Researcher: The surface this nanobody covers is a helical stretch of an outer membrane protein from Pseudomonadota, where tyrosines and leucines lie among charged side chains.

The target is: MKALKWWLAVLSVAALPVHAADFKLGFVNIERIYREAGVSVAIYKKLDKEFSSRREELKKMETRAKDLESMLAKNSLSPDDRKRYEREYAGLDRDYRAKSRELAEDYNQRRNEEFAGVTERANRAVKDIAQRENYDLILQEAVYINPKFDLTPQVLKELDK

The starting binder is: EVQLVESGGGLVQPGGSLTLSCAASGFDIDFYRMAWYRQAPGKKRELVAGINFLDKKKYMDSVKGRFTISRDNAKNSVYLQMNSLRAEDTAVYYCARIETILLSRERSAASWGQGTLVTVSS

Backbone model:
Amino acid sequence: MKALKWWLAVLSVAALPVHAADFKLGFVNIERIYREAGVSVAIYKKLDKEFSSRREELKKMETRAKDLESMLAKNSLSPDDRKRYEREYAGLDRDYRAKSRELAEDYNQRRNEEFAGVTERANRAVKDIAQRENYDLILQEAVYINPKFDLTPQVLKELDK
Amino acid sequence: EVQLVESGGGLVQPGGSLTLSCAASGFDIDFYRMAWYRQAPGKKRELVAGINFLDKKKYMDSVKGRFTISRDNAKNSVYLQMNSLRAEDTAVYYCARIETILLSRERSAASWGQGTLVTVSS
């Protein structure tokens, strides 16, 4: 009888479960937001138009380079013409590399400027979701993440309103 | 140090699919034209597909409609989706950073990966 009472008291203490508070983790794929949001698509169309003339300039240089390559492949080419075409090709290649690097740098700068607003809106949406749904941490970068933690579709829906 | 690491090659049956990956380190791919080349035994290395920093794409005629090149700047990686594979697609595939004006020249790349073997046989 005394051992049974002690055993029941132990069971009563063990019946009070202690739960650690759940740690709620989220993940946001920023690159997917930049690629897929409606505002992001509009930004890319704007940038494509803004850089179109410089892109066409590079294409003209590529076309000339192809013409020079064809001329240099001819067996009938005089030594003087070969030297002249080789100099033109070398200059064209050098100018193309400089202009294409400058275009890439300018494009990336303009893209970053245009997407600053998208980033701010996305961060605001993420903070709102975190507050409403009691997230403890939301990551931007992971080697691996279980898809169940992925908030990206929810953020995209908020941004497309 | 510029490094390009190809992966995803393997043995596949005709009509099958493979996705090749190229992980770049030592530079940002978003400033460069990137390309896939291939070399079959006893053949010259040939351009398969190219992509520039504006996502404009170029393909050799024999792979148009079957292969798709893409890039992911966040992962600093380039991909080649290969569908409807044929025996003639058997080759070592190389990822390249292009530093010359022409993509189609045999020696247009300045930096190469080690390559990944794709074998298409029944």

Modeller: The structures and binding effects, however plausible, are computed rather than measured. Numbering is sequential along each chain, not by an antibody scheme. Each mutant is compared with the baseline, the best design so far.

Researcher: Binder I101, in CDR3, rests against target M61, E62, A65, Y89, L92, D93 and Y96, with a backbone hydrogen bond to D93. What is the effect of I101N?

Modeller: Unfavourable: predicted binding suffers. No reliable pose emerges, but polar asparagine probably suits this largely hydrophobic patch poorly.

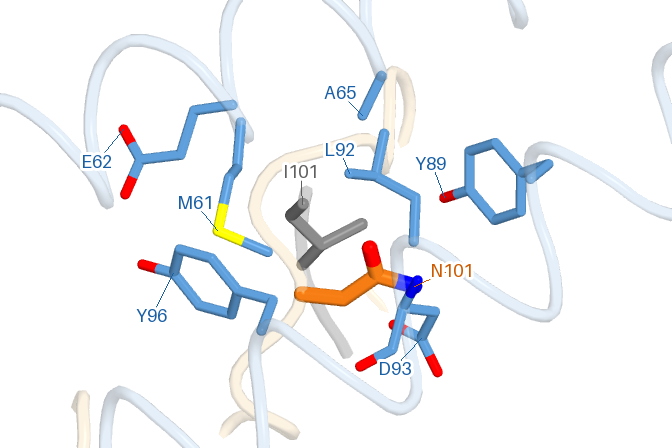
I101N overlaid on the baseline pose, with the old side chain gray, the new one orange and target residues, including Y89, L92 and Y96, blue. Throughout, dashed lines are the polar contacts of just the one model drawn; the text goes by what most predictions agree on, which may be fewer bonds.

Researcher: Binder R105, in CDR3, lies against target Y89 and hydrogen-bonds to it. Is R105Y deleterious?

Modeller: Yes, it is predicted to be. Its placement is uncertain; a rigid ring may be unable to reproduce arginine's flexible reach.

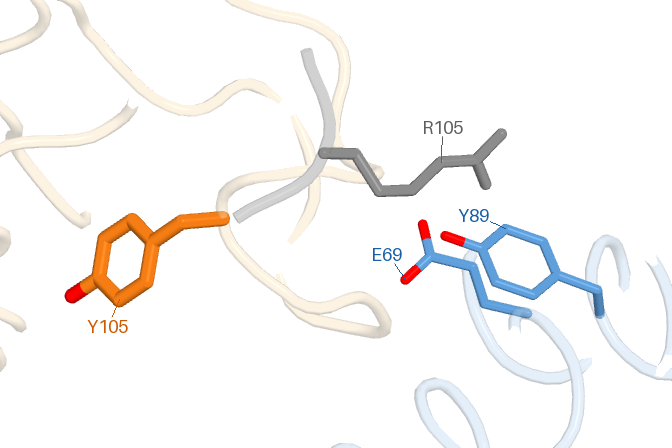
R105Y overlaid on the baseline pose, with target E69 and Y89.

Researcher: In the binder's CDR2, F53 contacts target S100, L103 and A104, and L54 contacts R55 and Y107. In CDR3, T100 grazes target D93. How does F53W/L54Q/T100Y alter the interaction?

Modeller: The modelled interaction is diminished, with no dependable pose. Larger rings or the loss of leucine could be responsible, but their effects cannot be separated.

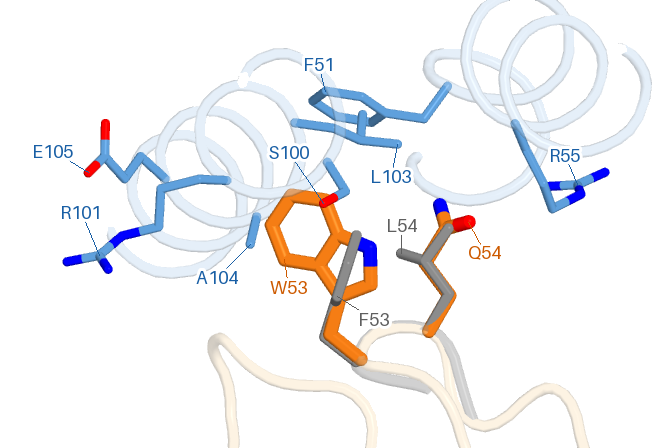
F53W and L54Q overlaid on the baseline pose, with target residues including R55, L103 and A104.

Researcher: Binder T100 only brushes target D93, and S108, also in CDR3, has no lasting contact. Characterise the effect of T100S/S108N.

Modeller: Favourable: predicted binding improves, and this becomes the baseline. Binder S100 grazes target D93 and R97, while binder N108 makes no stable contact. Elsewhere, binder S104 gains a hydrogen bond to target E69 and R105 a salt bridge to E86, while R33 loses its bridge to E62. The pair may act indirectly, by resettling the loop.

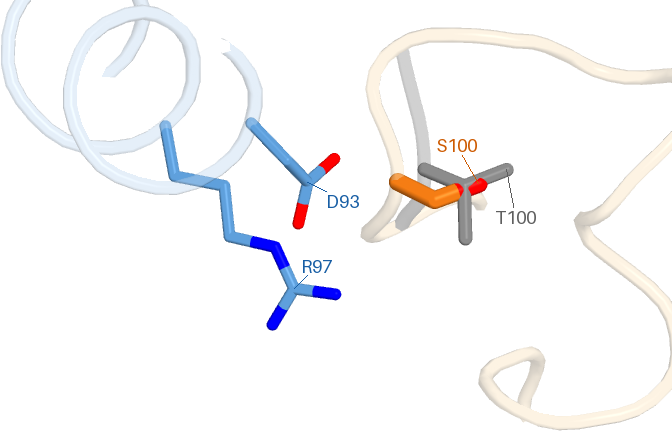
T100S, with target D93 and R97.

Researcher: Binder L102, in CDR3, nestles against target A65, K66, E69 and Y89. Does L102Y harm binding?

Modeller: Yes, in the prediction. The pose is unresolved, though tyrosine may be too bulky for this space.

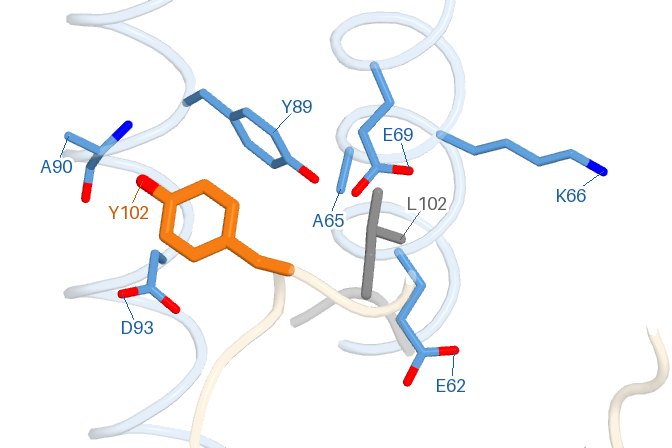
L102Y, with target residues including A65, K66, E69 and Y89.

Researcher: Binder K56, in CDR2, forms a salt bridge with target D48 and touches R55. How does K56S change the interaction?

Modeller: It leaves the predicted interaction about the same, so the baseline stays. Serine has no persistent contact, while binder R33 and S100 gain hydrogen bonds to target Y96 and D93, respectively. The salt bridge appears dispensable.

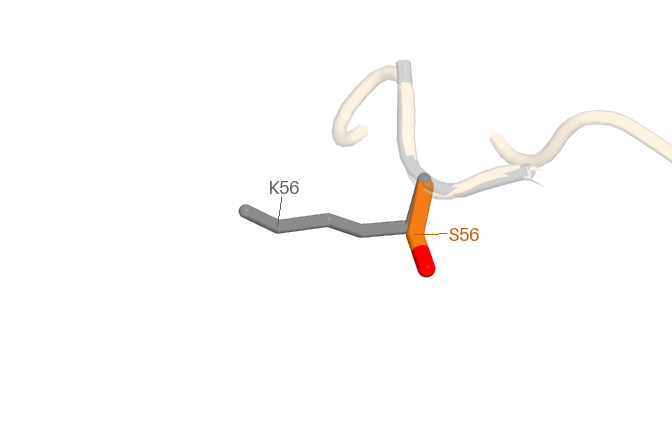
K56S, with the previous binder overlaid on the new pose.

Researcher: Binder R33, in CDR1, leans on target Y96. What does R33N do to binding?

Modeller: Predicted binding improves, and the mutation is kept. Asparagine only skims Y96, and the pose shifts. Binder D30 trades its backbone hydrogen bond to target N108 for a salt bridge with R55. Binder F31 leaves target E105 and gains R55 and L103, and binder F53 leaves target S100. Removing the long, charged side chain may let the nanobody seat differently.

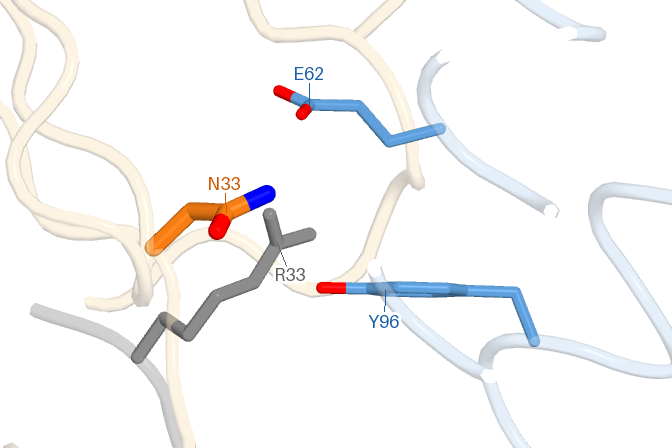
R33N, with target E62 and Y96.

Researcher: Binder F31, in CDR1, now touches target R55, L103, A104 and Y107. In CDR2, N52 hydrogen-bonds to target E62, and K56 has no regular partner. Is F31L/N52S/K56S deleterious?

Modeller: No; it is predicted to be advantageous, and all three carry forward. L31 retains target A104 and Y107, and both serines hydrogen-bond to E62. Binder N33 gains a hydrogen bond to target Y96, and L54 gains packing against R55 and L58, although contacts including the D30 salt bridge go. Smaller side chains may fit more closely, but no single mutation can take the credit.

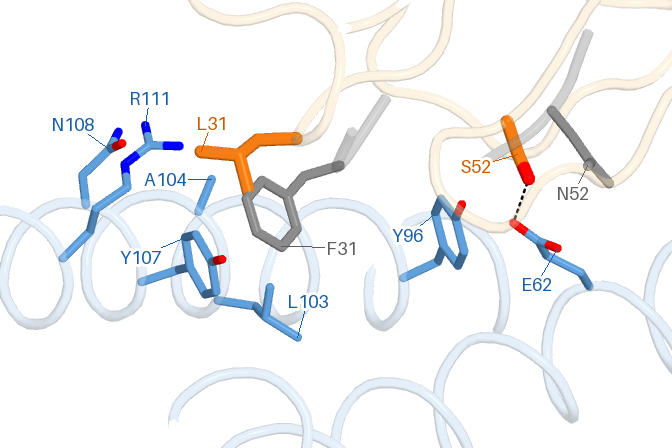
F31L and N52S, with target residues including E62, A104 and Y107.

Researcher: Binder N33 hydrogen-bonds to target Y96, while I101 contacts target A65, L92 and Y96 and has a backbone hydrogen bond to D93. How does N33W/I101R alter the interaction?

Modeller: The computed interaction is greatly diminished, and no trustworthy pose results. Burying a charge at 101 or restoring bulk at 33 could each be costly.

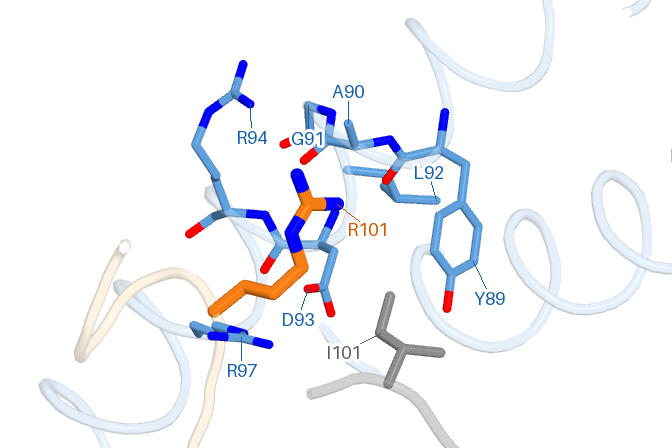
I101R overlaid on the baseline pose, with target residues including Y89, L92 and D93.

Researcher: In the binder's CDR2, L54 lies along target R55, L58, K59 and E62, with a backbone hydrogen bond to K59. Binder S56 bonds to E62, and K58 pairs with target E69. Characterise the effect of L54K/S56M/K58Q.

Modeller: Strongly unfavourable: predicted binding suffers badly. The new contacts are uncertain, but lysine would bring positive charge near target R55 and K59, and glutamine cannot keep the salt bridge. The blame may be shared.

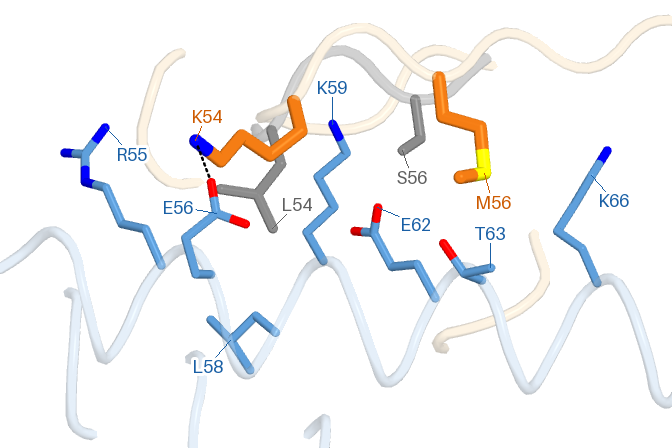
L54K and S56M, with target residues including R55, L58, K59 and E62.

Researcher: Binder I29, in CDR1, has no sustained target contact. Is I29V deleterious?

Modeller: No, it is predicted to be roughly neutral, and is not kept. Valine also stays off the target, which may explain the tolerance despite some packing changes elsewhere.

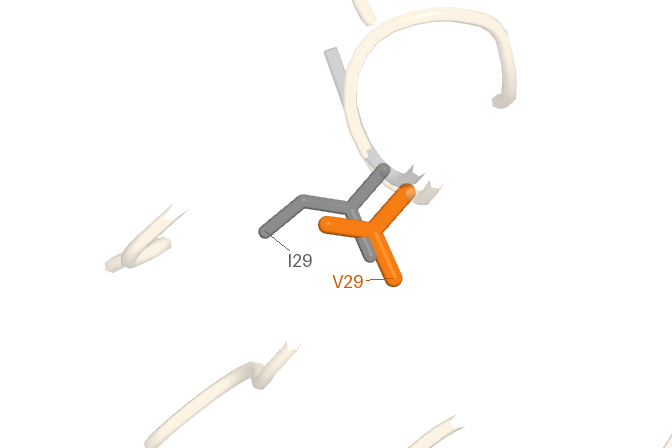
I29V in close-up.

Researcher: The binder's own L103, in CDR3, lightly touches target E69 and Y89. State how L103S alters the interaction.

Modeller: The modelled interaction is enhanced, giving a new baseline. Serine merely grazes target D93 and R97, but binder S100 and L102 gain packing against target Y96, and L102 adds a backbone hydrogen bond to Y89. Binder L31 loses target A104, and E106 its bridge to R97. Dropping a little-used hydrophobic side chain may let its neighbours settle better.

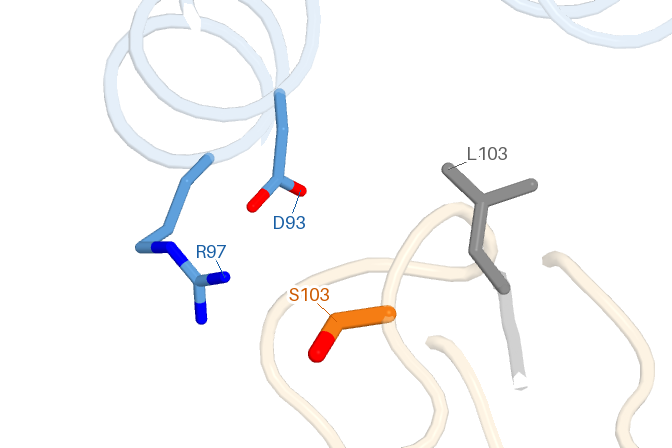
L103S, with the previous binder overlaid on the new pose beside target D93 and R97.

Researcher: Binder K57, in CDR2, makes a backbone hydrogen bond to target K66. What is the effect of K57T?

Modeller: Neutral: predicted binding is essentially unaltered, and lysine stays. Threonine makes the same bond, presumably because it does not depend on this side chain.

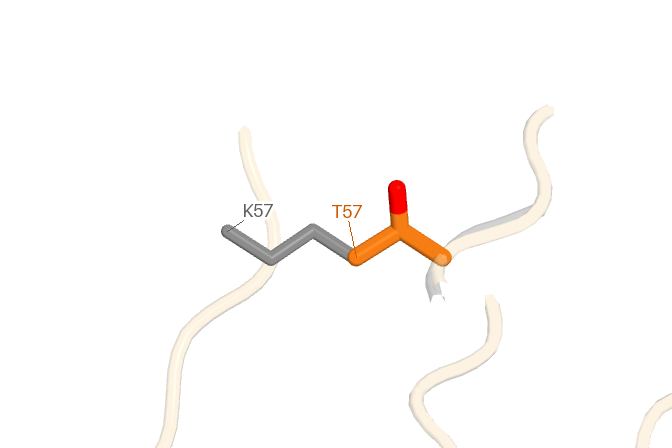
K57T in close-up.

Researcher: Binder F53 touches target L58. Binder L102 sits among target A65, Y89, L92, D93 and Y96, with its backbone bond to Y89. Is F53W/L102W deleterious?

Modeller: Yes, severely so in the prediction. W53 reaches target R55, L58 and L103. W102 keeps the backbone bond and gains E62, but gives up L92 and D93. Binder I101 loses target E62 and Y96, and K57 its bond to K66. The larger rings may displace their neighbours, though neither is tested alone.

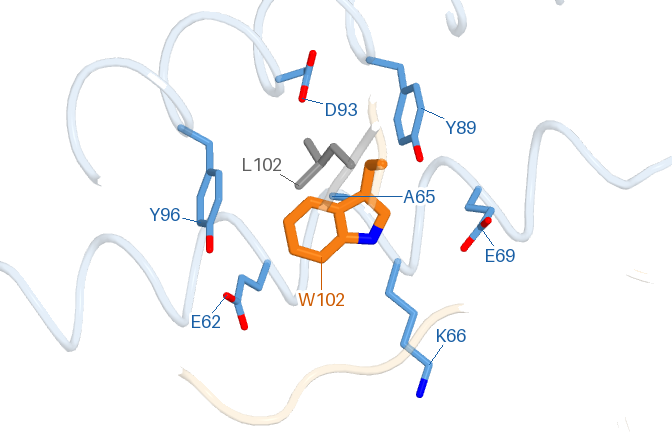
L102W, with target residues including E62, A65, Y89 and Y96.

Researcher: Binder S56 hydrogen-bonds to target K59 and E62. How does S56F affect the interaction?

Modeller: The predicted interaction is about the same, so serine stays. Phenylalanine rests against E62 and K66, and binder F53 gains target L103, while binder L54 and K57 lose their backbone bonds. New packing may offset the lost hydrogen bonds.

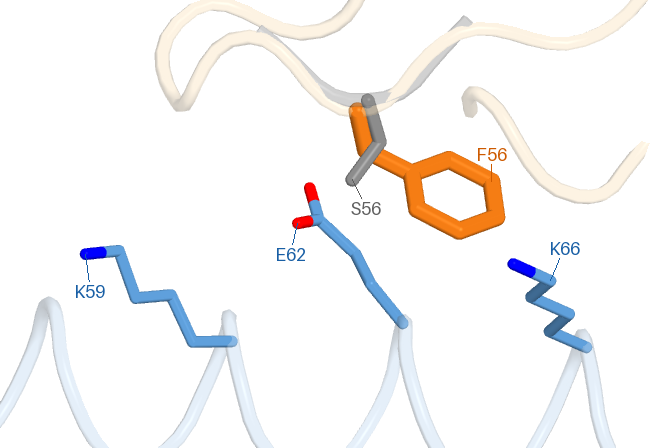
S56F, with target K59, E62 and K66.

Researcher: Which design is best overall?

Modeller: The one carrying F31L/R33N/N52S/K56S/T100S/L103S/S108N. It is predicted to bind far better than the start, with a confidently modelled interface.

Its sequence is: EVQLVESGGGLVQPGGSLTLSCAASGFDIDLYNMAWYRQAPGKKRELVAGISFLDSKKYMDSVKGRFTISRDNAKNSVYLQMNSLRAEDTAVYYCARIESILSSRERNAASWGQGTLVTVSS

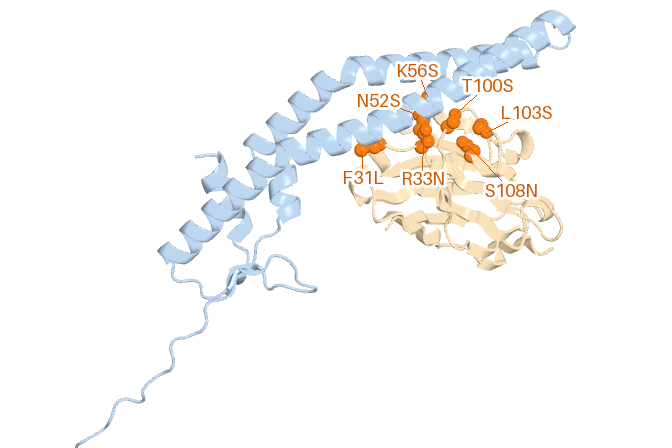
The final complex, with the target pale blue, the binder pale orange and side chains that differ from the start as orange spheres.

Researcher: What does this target want from a binder?

Modeller: The predictions favour aliphatic side chains at binder 101 and 102, covering the patch around target A65, Y89, L92 and Y96. Binder F53 and L54 supply hydrophobic packing around target L58, and L31 meets Y107.

Around these, they favour compact polar residues: binder N33, S52 and S100 hydrogen-bond to target Y96, E62 and D93, respectively, and serine at 103 seems to help indirectly. Complementary charges complete the model, with binder D28, K58 and E99 facing target R111, E69 and R97. Positions 29, 56 and 57 tolerate the replacements tried.

They disfavour a polar residue at 101, aromatic bulk at 102 and, in the starting design, tyrosine at 105. Positive charge at 54 or 101 and tryptophan at 33 or 53 also look best avoided, though that evidence comes only from combined mutations.